Designing a nanobody against a bacterial isochorismatase-like protein

The nanobody covers a patch of helices and loops on its target, a bacterial isochorismatase-like domain-containing protein. Leucine and tryptophan side chains share this surface with polar and charged residues. Nothing here is measured in an experiment: structures and binding outcomes alike are computed predictions.

Target sequence: MKPRINAKRAAVLVLDVQNDLVQITPRIKENRILENIAAVIAAARRRRVPVIHITASVRGDFLDIPRDNPLWDGLRKSRQLIFGTRGAAIHRKVRPLKNELVLNKTCVDPFLTTNLGQALQNHDVNAVILTGLWTNWVVEATARHASDMGYRVFIARECVASNTAENHEFAINHILPTICYVVGVKDVLSALR

Starting nanobody: QVQLVESVGGLVQPGDSLRLSCAASGPDVKIAIMAWFRQVPGKEREFVSHISDEGNTKYADSVEGRFTISRDSAKRTVYLQMNTLAPEDTAAYYCAAMTEEELALHPFAQYDSWGQGTLVTVSS

This is the structural model for those sequences.
């Protein structure tokens, strides 16, 4: 029996779908990831389900991220996701509407450095539909945190991708199904009708 | 390890064009990203452009519209077409690459494979 999504209590999270990350995500065009996310967003808008956009972007002087940390040292060297740059901008295929929240974080987990938790409460949300980049990073971190907080978590498998196929497959097949519902994009679209 | 060899650079006049190439050799591993950087003596190495295996490109603001990156996956080669060269483009140009495995370990573009560099001089 497939788990049901109650659209009246749901929100769609669009996680880190930014130009700098899209540009380095393997097979993102081949697997139509951006198109699938755009379809979920369009369905949510028609059903008046909240769409909340999350970005990761940091200061050009890097004062807002940790030192001596392999992940953040890598970001510093790459100079990707600098606030205000075209690279840090949300990709045009998933562009936010004026009435949709855009929350910027300086870490992997959006609950830690944004008002996401408060925004979900204010919209009376108890279920989250996760989309975005990357599966074993922000998607998994969000799923773990939201699950611990008691949210019903749904992941549209065709709406997530990672920096490698191996890491994506491990997260989507071995980690995420134990703490949330990994469903097809068609199941999400059906629930948002 | 992947080894990278840049083509010979050159001395050119302002307004000229020059095309650099960089070929990868070594183990038959999947190269996720190929890139160009440049360095003026006494300054830090700066990003010029990169291209993914699906052809997604990024350019530094200072070169966008003048430079074009491309790659030939069959030849494991990246190219940089540099048009409308100015004295400010004088630098040592370096090819860089990131394998799919390296991207898994360091998810931001942090290149471990580098060429030896080639000098491009645009006379003043």
């Amino acid at each position: 029996m497939k788990p049901r999504i109650n659209a009246k209590r749901a929100a769609v999270l669009v996680l880190d779908v930014q130009n700098d990350l899209v540009q380095i995500t393997p097979r993102i065009k081949e697997n139509r990831i951006l198109e699938n996310i755009a379809a979920v967003i369009a369905a949510a808008r028609r059903r008046r389900v909240p769409v909340i956009h999350i970005t990761a972007s940091v200061r050009g002087d890097f004062l807002d991220i940790p030192r001596d940390n392999p992940l953040w040292d890598g970001l510093r060297k790459s100079r990707q996701l600098i606030f205000g740059t075209r690279g840090a901008a949300i990709h045009r295929k998933v562009r936010p509407l004026k009435n949709e929240l855009v929350l910027n974080k300086t870490c992997v987990d959006p609950f830690l450095t944004t008002n996401l938790g408060q925004a979900l409460q204010n919209h009376d949300v108890n279920a989250v539909i996760l989309t975005g980049l990357w599966t074993n990073w922000v998607v998994e971190a969000t799923a773990r945190h939201a699950s611990d907080m008691g949210y019903r978590v749904f992941i549209a498998r065709e709406c997530v991708a990672s920096n490698t196929a191996e890491n994506h497959e491990f997260a989507i097949n071995h980690i995420l199904p134990t703490i949330c519902y990994v469903v097809g994009v068609k199941d999400v679209l059906s629930a948002l009708r | 390890q992947v080894q990278l060899v840049e083509s010979v650079g050159g001395l050119v006049q302002p307004g000229d064009s020059l095309r650099l190439s960089c070929a990868a050799s070594g183990p038959d591993v999947k190269i996720a990203i190929m890139a160009w950087f440049r360095q003026v003596p006494g300054k830090e190495r700066e990003f010029v452009s990169h291209i993914s295996d699906e052809g997604n490109t990024k350019y530094a603001d200072s070169v966008e519209g003048r430079f074009t990156i491309s790659r030939d996956s069959a030849k494991r080669t990246v190219y940089l077409q540099m048009n409308t060269l100015a004295p400010e483009d004088t630098a040592a140009y370096y090819c860089a690459a990131m394998t799919e495995e390296e991207l898994a370990l360091h998810p931001f573009a942090q290149y471990d494979s580098w060429g030896q560099g080639t000098l491009v001089t645009v006379s003043s």

Residues are numbered sequentially along each chain, not by an antibody scheme. Substitutions are always in the binder, in its loops CDR1, CDR2 and CDR3. Each candidate is built on the best design so far and compared with it, and only improvements carry forward.

1. Q: This candidate changes T to V at position 57 in CDR2, with E to D at position 100 and F to H at position 108 in CDR3. T57 and E100 only graze the target, while F108 rests against target L71, G74, L75 and L81. Is the variant predicted to bind more tightly than the starting design? A: No, far less tightly. The model cannot place it with confidence, so its contacts are unknown. Polar histidine may suit the leucine-rich patch poorly, though the other substitutions could contribute.

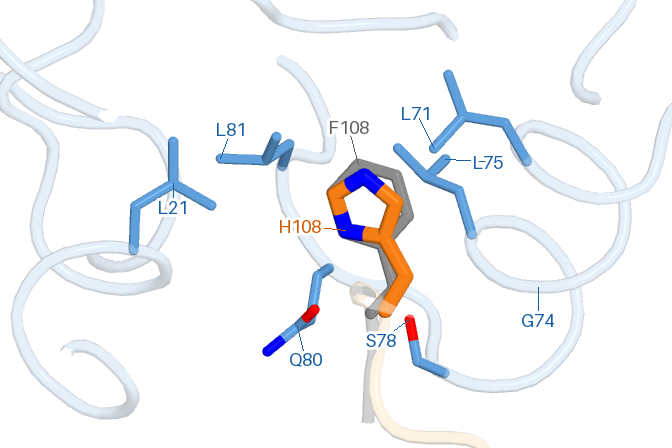
F to H at position 108 near target L71, L75 and L81, with the old side chain gray, the new one orange and target residues blue. In every panel, a dashed line is a polar contact in that particular model; the discussion ignores those that don't recur across predictions.

2. Q: Suppose N to Q at position 56 and A to L at position 109 are present. In CDR2, N56 touches target Q23 and hydrogen-bonds to K29; in CDR3, the backbone of A109 bonds to target Q80. Is the nanobody predicted to become a poorer binder? A: No, a far better one, and both substitutions carry forward. Q56 lies against target Q23 and K29 without the hydrogen bond. L109 keeps its backbone bond and adds packing against target I24 and Q80, plausibly burying more nonpolar surface.

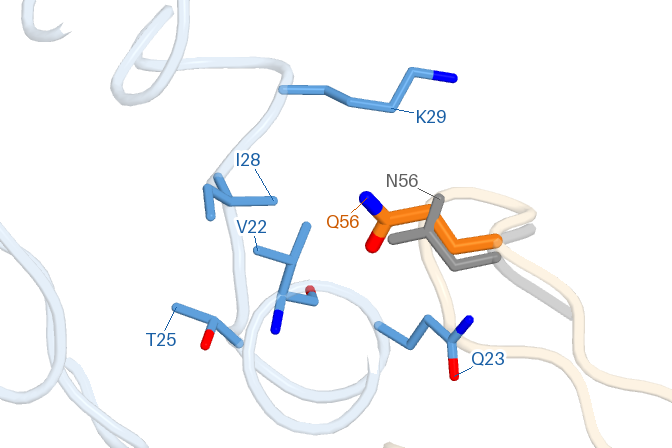
N to Q at position 56, beside target Q23 and K29.

3. Q: This candidate has E to Y at position 54, L to Y at position 103 and P to F at position 107. In CDR2, E54 hydrogen-bonds to the target backbone from R27 to E30. In CDR3, the backbone of L103 bonds to target N163, and P107 sits against target W134 and W137. May I ask whether this is bad news for predicted binding? A: Yes, very bad news. Y103 and F107 add contacts, but Y54 merely leans on target P26 and R27. Losing the glutamate's hydrogen bonds or the proline's rigidity may outweigh the added packing.

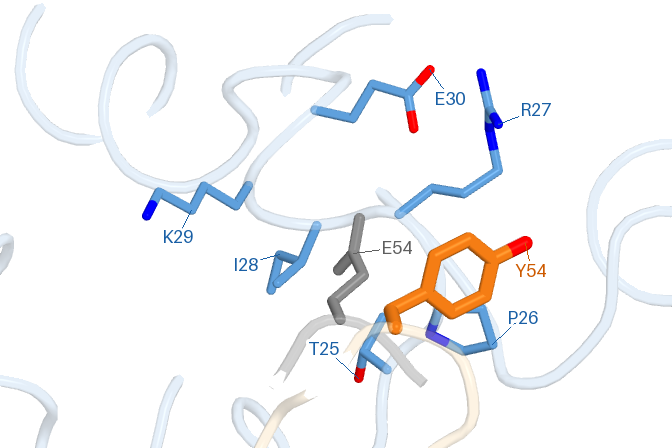
E to Y at position 54, beside target P26, R27 and K29.

4. Q: Consider S to R at position 52, A to G at position 104 and P to L at position 107. S52 in CDR2 skims target Q23, A104 touches target T164, and P107 meets target W134 and W137. Does this weaken or strengthen the modelled association? A: It weakens it greatly. R52 reaches target I24, the G104 backbone bonds to target N167, and L107 adds target L71, but binder E54 loses some hydrogen bonding. Adding glycine while removing proline may leave CDR3 too flexible.

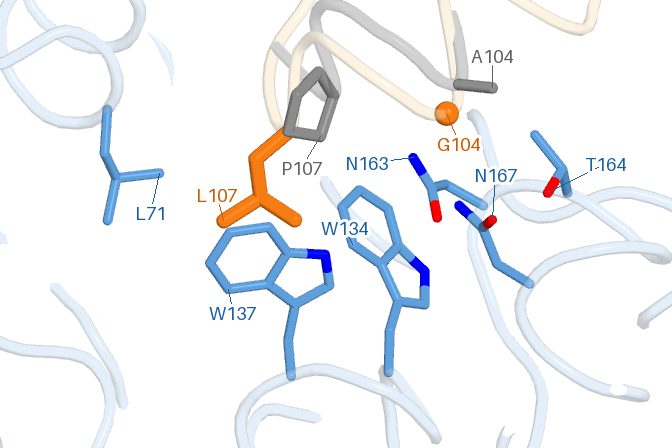
P to L at position 107 and A to G at position 104, near target W134, W137 and T164.

5. Q: Take K to R at position 30, S to T at position 52 and L to F at position 103. K30 in CDR1 lies near the similarly charged target R27, S52 skims target Q23, and L103 bonds through its backbone to target N163. Would these help or hurt the predicted interaction? A: Help, and all carry forward. R30 makes no lasting contact, T52 meets target I24, and F103 keeps the backbone bond while covering target I24, W134 and N163. Binder H50 gains a hydrogen bond to target Q23. Better nonpolar packing and less repulsion may both contribute.

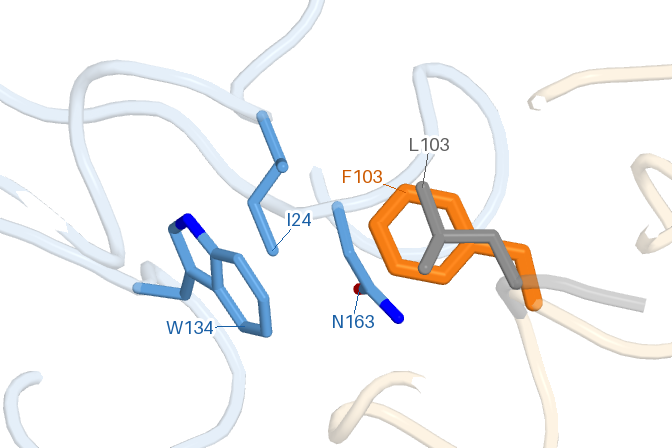
L to F at position 103, among target I24, W134 and N163.

6. Q: The substitutions are T to W at position 52 and E to Y at position 54. T52 touches target I24, while E54 lies against target P26 and R27 and bonds to the R27 backbone. Is this variant predicted to bind more tightly than the best design so far? A: No, far less tightly. W52 still touches target I24, but Y54 retains only target P26, and binder H50 and Q56 lose hydrogen bonds. The bulky rings may disturb the close fit of CDR2.

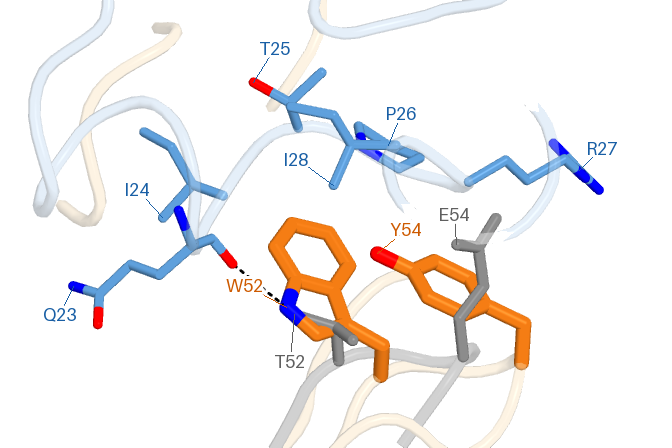
E to Y at position 54 and T to W at position 52, near target I24, P26 and R27.

7. Q: Suppose F to S at position 103 and A to W at position 104 are present. F103 covers target I24, W134 and N163; A104 touches target T164 and bonds through its backbone to N167. Is a poorer binder expected? A: Yes, a much poorer one. S103 keeps only the backbone bond to target N163, and W104 meets target T164 and E166 without the N167 bond. The tryptophan probably cannot make up for the lost phenyl ring.

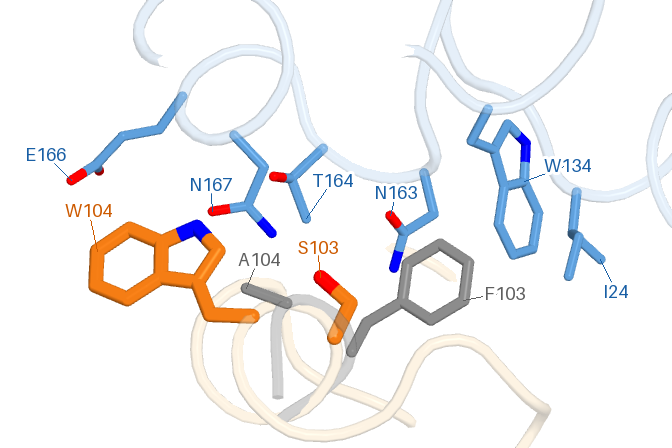
F to S at position 103 and A to W at position 104, near target I24, W134 and T164.

8. Q: This candidate has H to F at position 50 and Q to R at position 110. H50 in CDR2 hydrogen-bonds to target Q23, and Q110 in CDR3 touches target K77. If you don't mind my asking, is this bad news for computed binding? A: No, neither good nor bad, so neither is kept. F50 trades the hydrogen bond for packing against target Q23 and I24. R110 touches target G74 but brings positive charge near K77. Gains and costs may cancel.

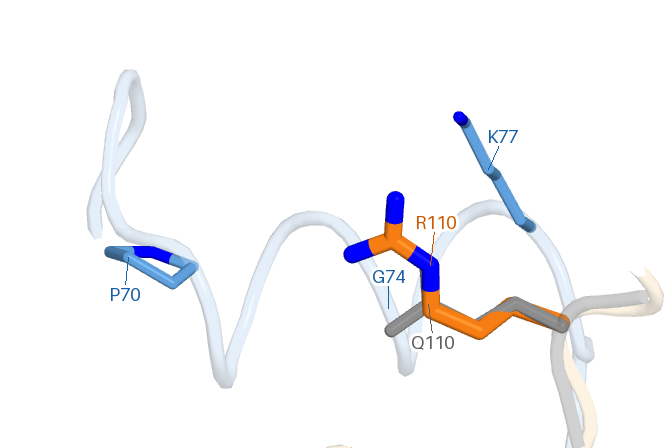
Q to R at position 110, near target G74 and K77.

9. Q: Consider H to N at position 50, E to D at position 54 and Q to L at position 56. H50 hydrogen-bonds to target Q23, E54 to the target backbone at R27, and Q56 to that at Q23 and T25. Does this weaken or strengthen the predicted association? A: It does neither, and the best design so far stands. N50 and D54 preserve their predecessors' bonds, suggesting that similar polar groups can serve. L56 rests against target Q23 and K29, perhaps offsetting its lost bonds.

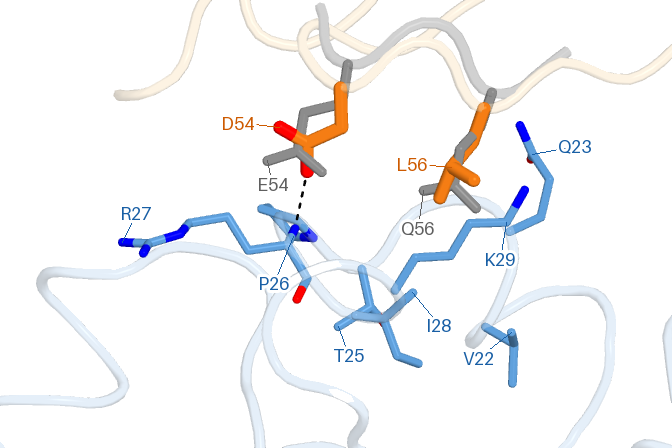
Q to L at position 56 and E to D at position 54, near target Q23, R27 and K29.

10. Q: Take Q to N at position 56, M to Q at position 98 and L to A at position 109. Q56 bonds to the target backbone at Q23 and T25, M98 in CDR3 has no stable contact, and L109 lies against target I24 and Q80. Would these help or hurt the modelled interaction? A: Hurt. N56 still bonds to target Q23, and Q98 remains unengaged. A109 touches target K77 and S78 instead of I24 and Q80, making the missing leucine a likely cause.

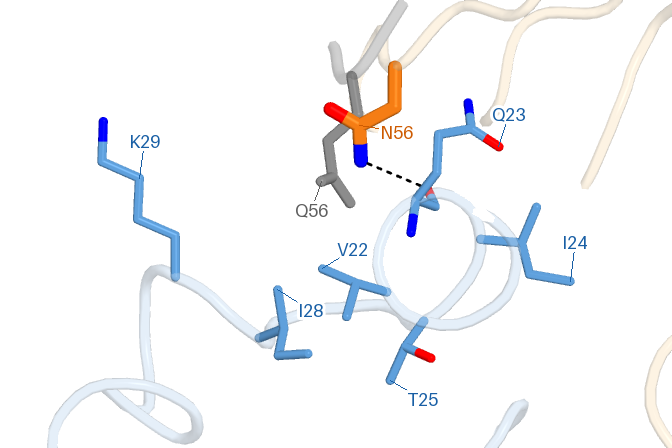
Q to N at position 56, near target Q23 and T25.

11. Q: The substitutions are A to P at position 104 and P to I at position 107. A104 touches target T164 and bonds through its backbone to N167; P107 nestles against target L71, W134 and W137. Is tighter binding predicted? A: No, far looser binding, and no reliable bound arrangement emerges. Proline restricts the backbone and lacks an amide hydrogen, so relocating it may reshape CDR3.

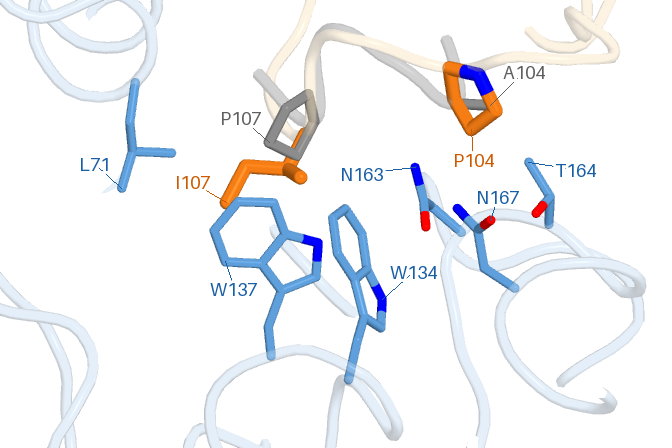
P to I at position 107 and A to P at position 104, near target W134, W137 and N167.

12. Q: Suppose I to P at position 33, T to N at position 57 and P to Q at position 107 are present. I33 in CDR1 grazes target I24, T57 grazes target Q23, and P107 meets target L71, W134 and W137. Is a poorer binder predicted? A: Yes, a poorer one. P33 has no stable contact, while N57 and Q107 keep the same neighbors. Binder F103 loses target W134. A polar, flexible glutamine may suit this nonpolar site less well, though the new proline could also matter.

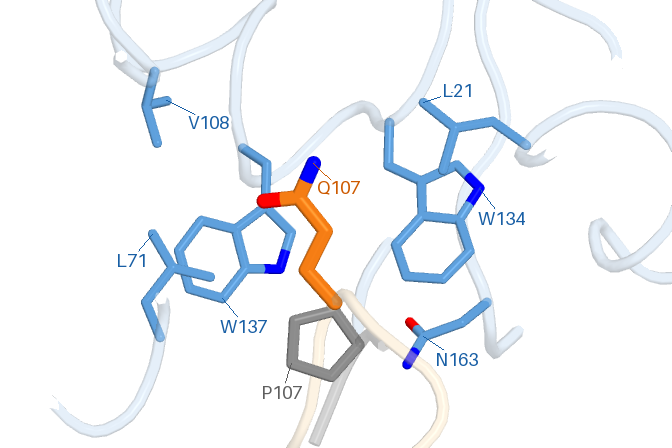
P to Q at position 107, near target L71, W134 and W137.

13. Q: This candidate has E to A at position 54 and L to F at position 109. E54 engages target P26 and R27; L109 touches target I24 and Q80, bonding to Q80 through its backbone. May I ask whether this is bad news for predicted binding? A: Yes, very bad news. A54 makes no lasting contact, and F109 adds target S78 but loses the Q80 bond. Either lost anchor could explain the drop.

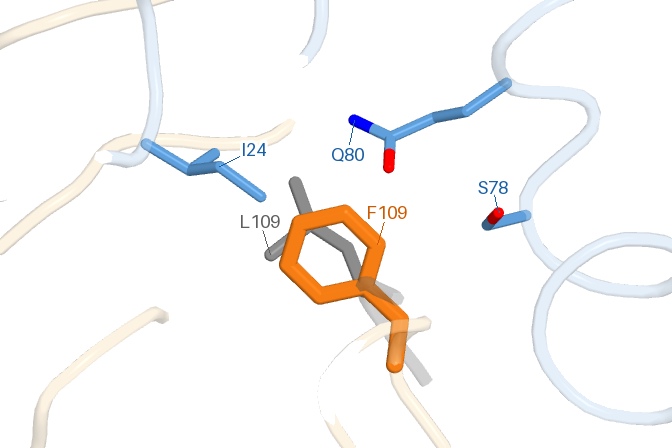
L to F at position 109, near target I24, S78 and Q80.

14. Q: Consider Q to N at position 56, M to I at position 98 and L to R at position 105. Q56 bonds to the target backbone at Q23 and T25, while M98 and L105 in CDR3 have no stable target contact. Does this weaken or strengthen the computed association? A: It strengthens it, and all carry forward. N56 keeps only the bond to target Q23, and I98 and R105 remain unengaged, so their own contacts do not explain the gain. Binder H106 now bonds to the backbone of target P70 and touches L71, suggesting an indirect adjustment of CDR3.

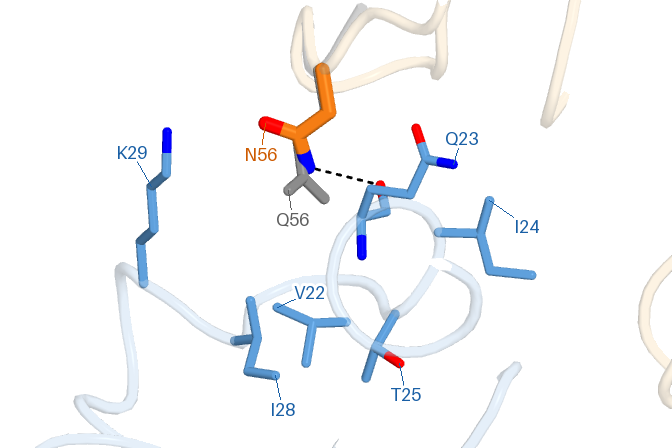
Q to N at position 56, beside target Q23, T25 and K29.

15. Q: Take E to D at position 54, F to H at position 103 and H to Y at position 106. E54 engages target P26 and R27, F103 covers target I24, P26, W134 and N163, and H106 meets target P70, L71 and G74. Would these help or hurt the predicted interaction? A: Hurt. D54 preserves the contacts, but H103 retains only target N163, and Y106 just brushes target P70. The CDR3 losses seem the likelier cause.

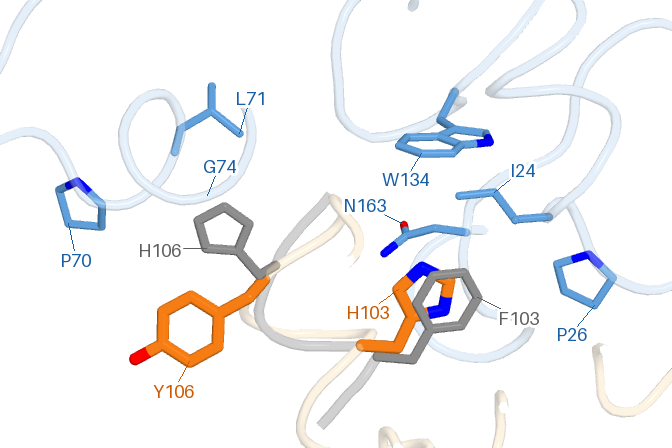
F to H at position 103 and H to Y at position 106, near target I24, P70 and W134.

16. Q: The substitutions are K to Y at position 58, P to Y at position 107 and F to R at position 108. K58 in CDR2 forms a salt bridge with target D20, P107 meets target L71, W134 and W137, and F108 sits among target residues including L71, W72, L75 and L81. Is tighter binding expected? A: No, far looser binding, and the nanobody shifts on the target. Y58 touches target Q23 with no salt bridge, Y107 loses target W134, and R108 contacts target L21, L75 and L81. Placing charge among leucines while giving up an ion pair is probably costly.

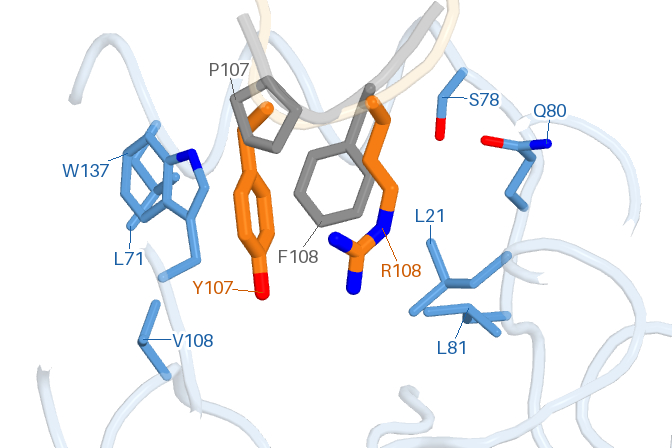
F to R at position 108 and P to Y at position 107, near target L21, L71, L81 and W137.

The best design overall is candidate 14, which also inherits substitutions from candidates 2 and 5. It is predicted to bind far better than the start, with a confidently modelled interface. Its new residues are R30, T52, I98, F103, R105 and L109, with position 56 back to asparagine.

Final nanobody: QVQLVESVGGLVQPGDSLRLSCAASGPDVRIAIMAWFRQVPGKEREFVSHITDEGNTKYADSVEGRFTISRDSAKRTVYLQMNTLAPEDTAAYYCAAITEEEFARHPFLQYDSWGQGTLVTVSS

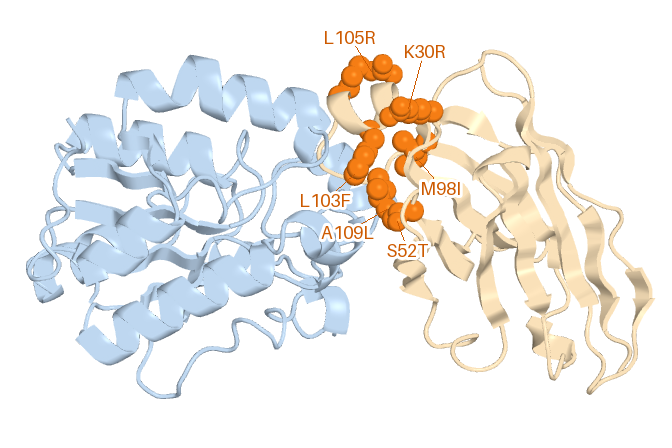
The final complex, with the target pale blue, the binder pale orange and side chains that differ from the start as orange spheres.

The predictions favor a nonpolar CDR3 core: F103 against target I24 and W134, P107 against target W134 and W137, F108 among the target's leucines, and L109 against target I24 and Q80. Nearby, they favor keeping the binder's small A104 and hydrogen-bonding H106.

In CDR2, they favor a compact threonine at position 52, an acidic side chain at 54 for the backbone of target R27, and lysine at 58 opposite target D20. The final model also pairs framework E64 with target R86. Binder positions 50 and 56 appear more tolerant.

Because substitutions come in groups, each preference is an inference. With that caution, the predictions argue against replacing the binder's P107, putting polar or charged side chains at 103 or 108, adding much bulk at 52, or removing the acid at 54, even when the candidate gains contacts elsewhere.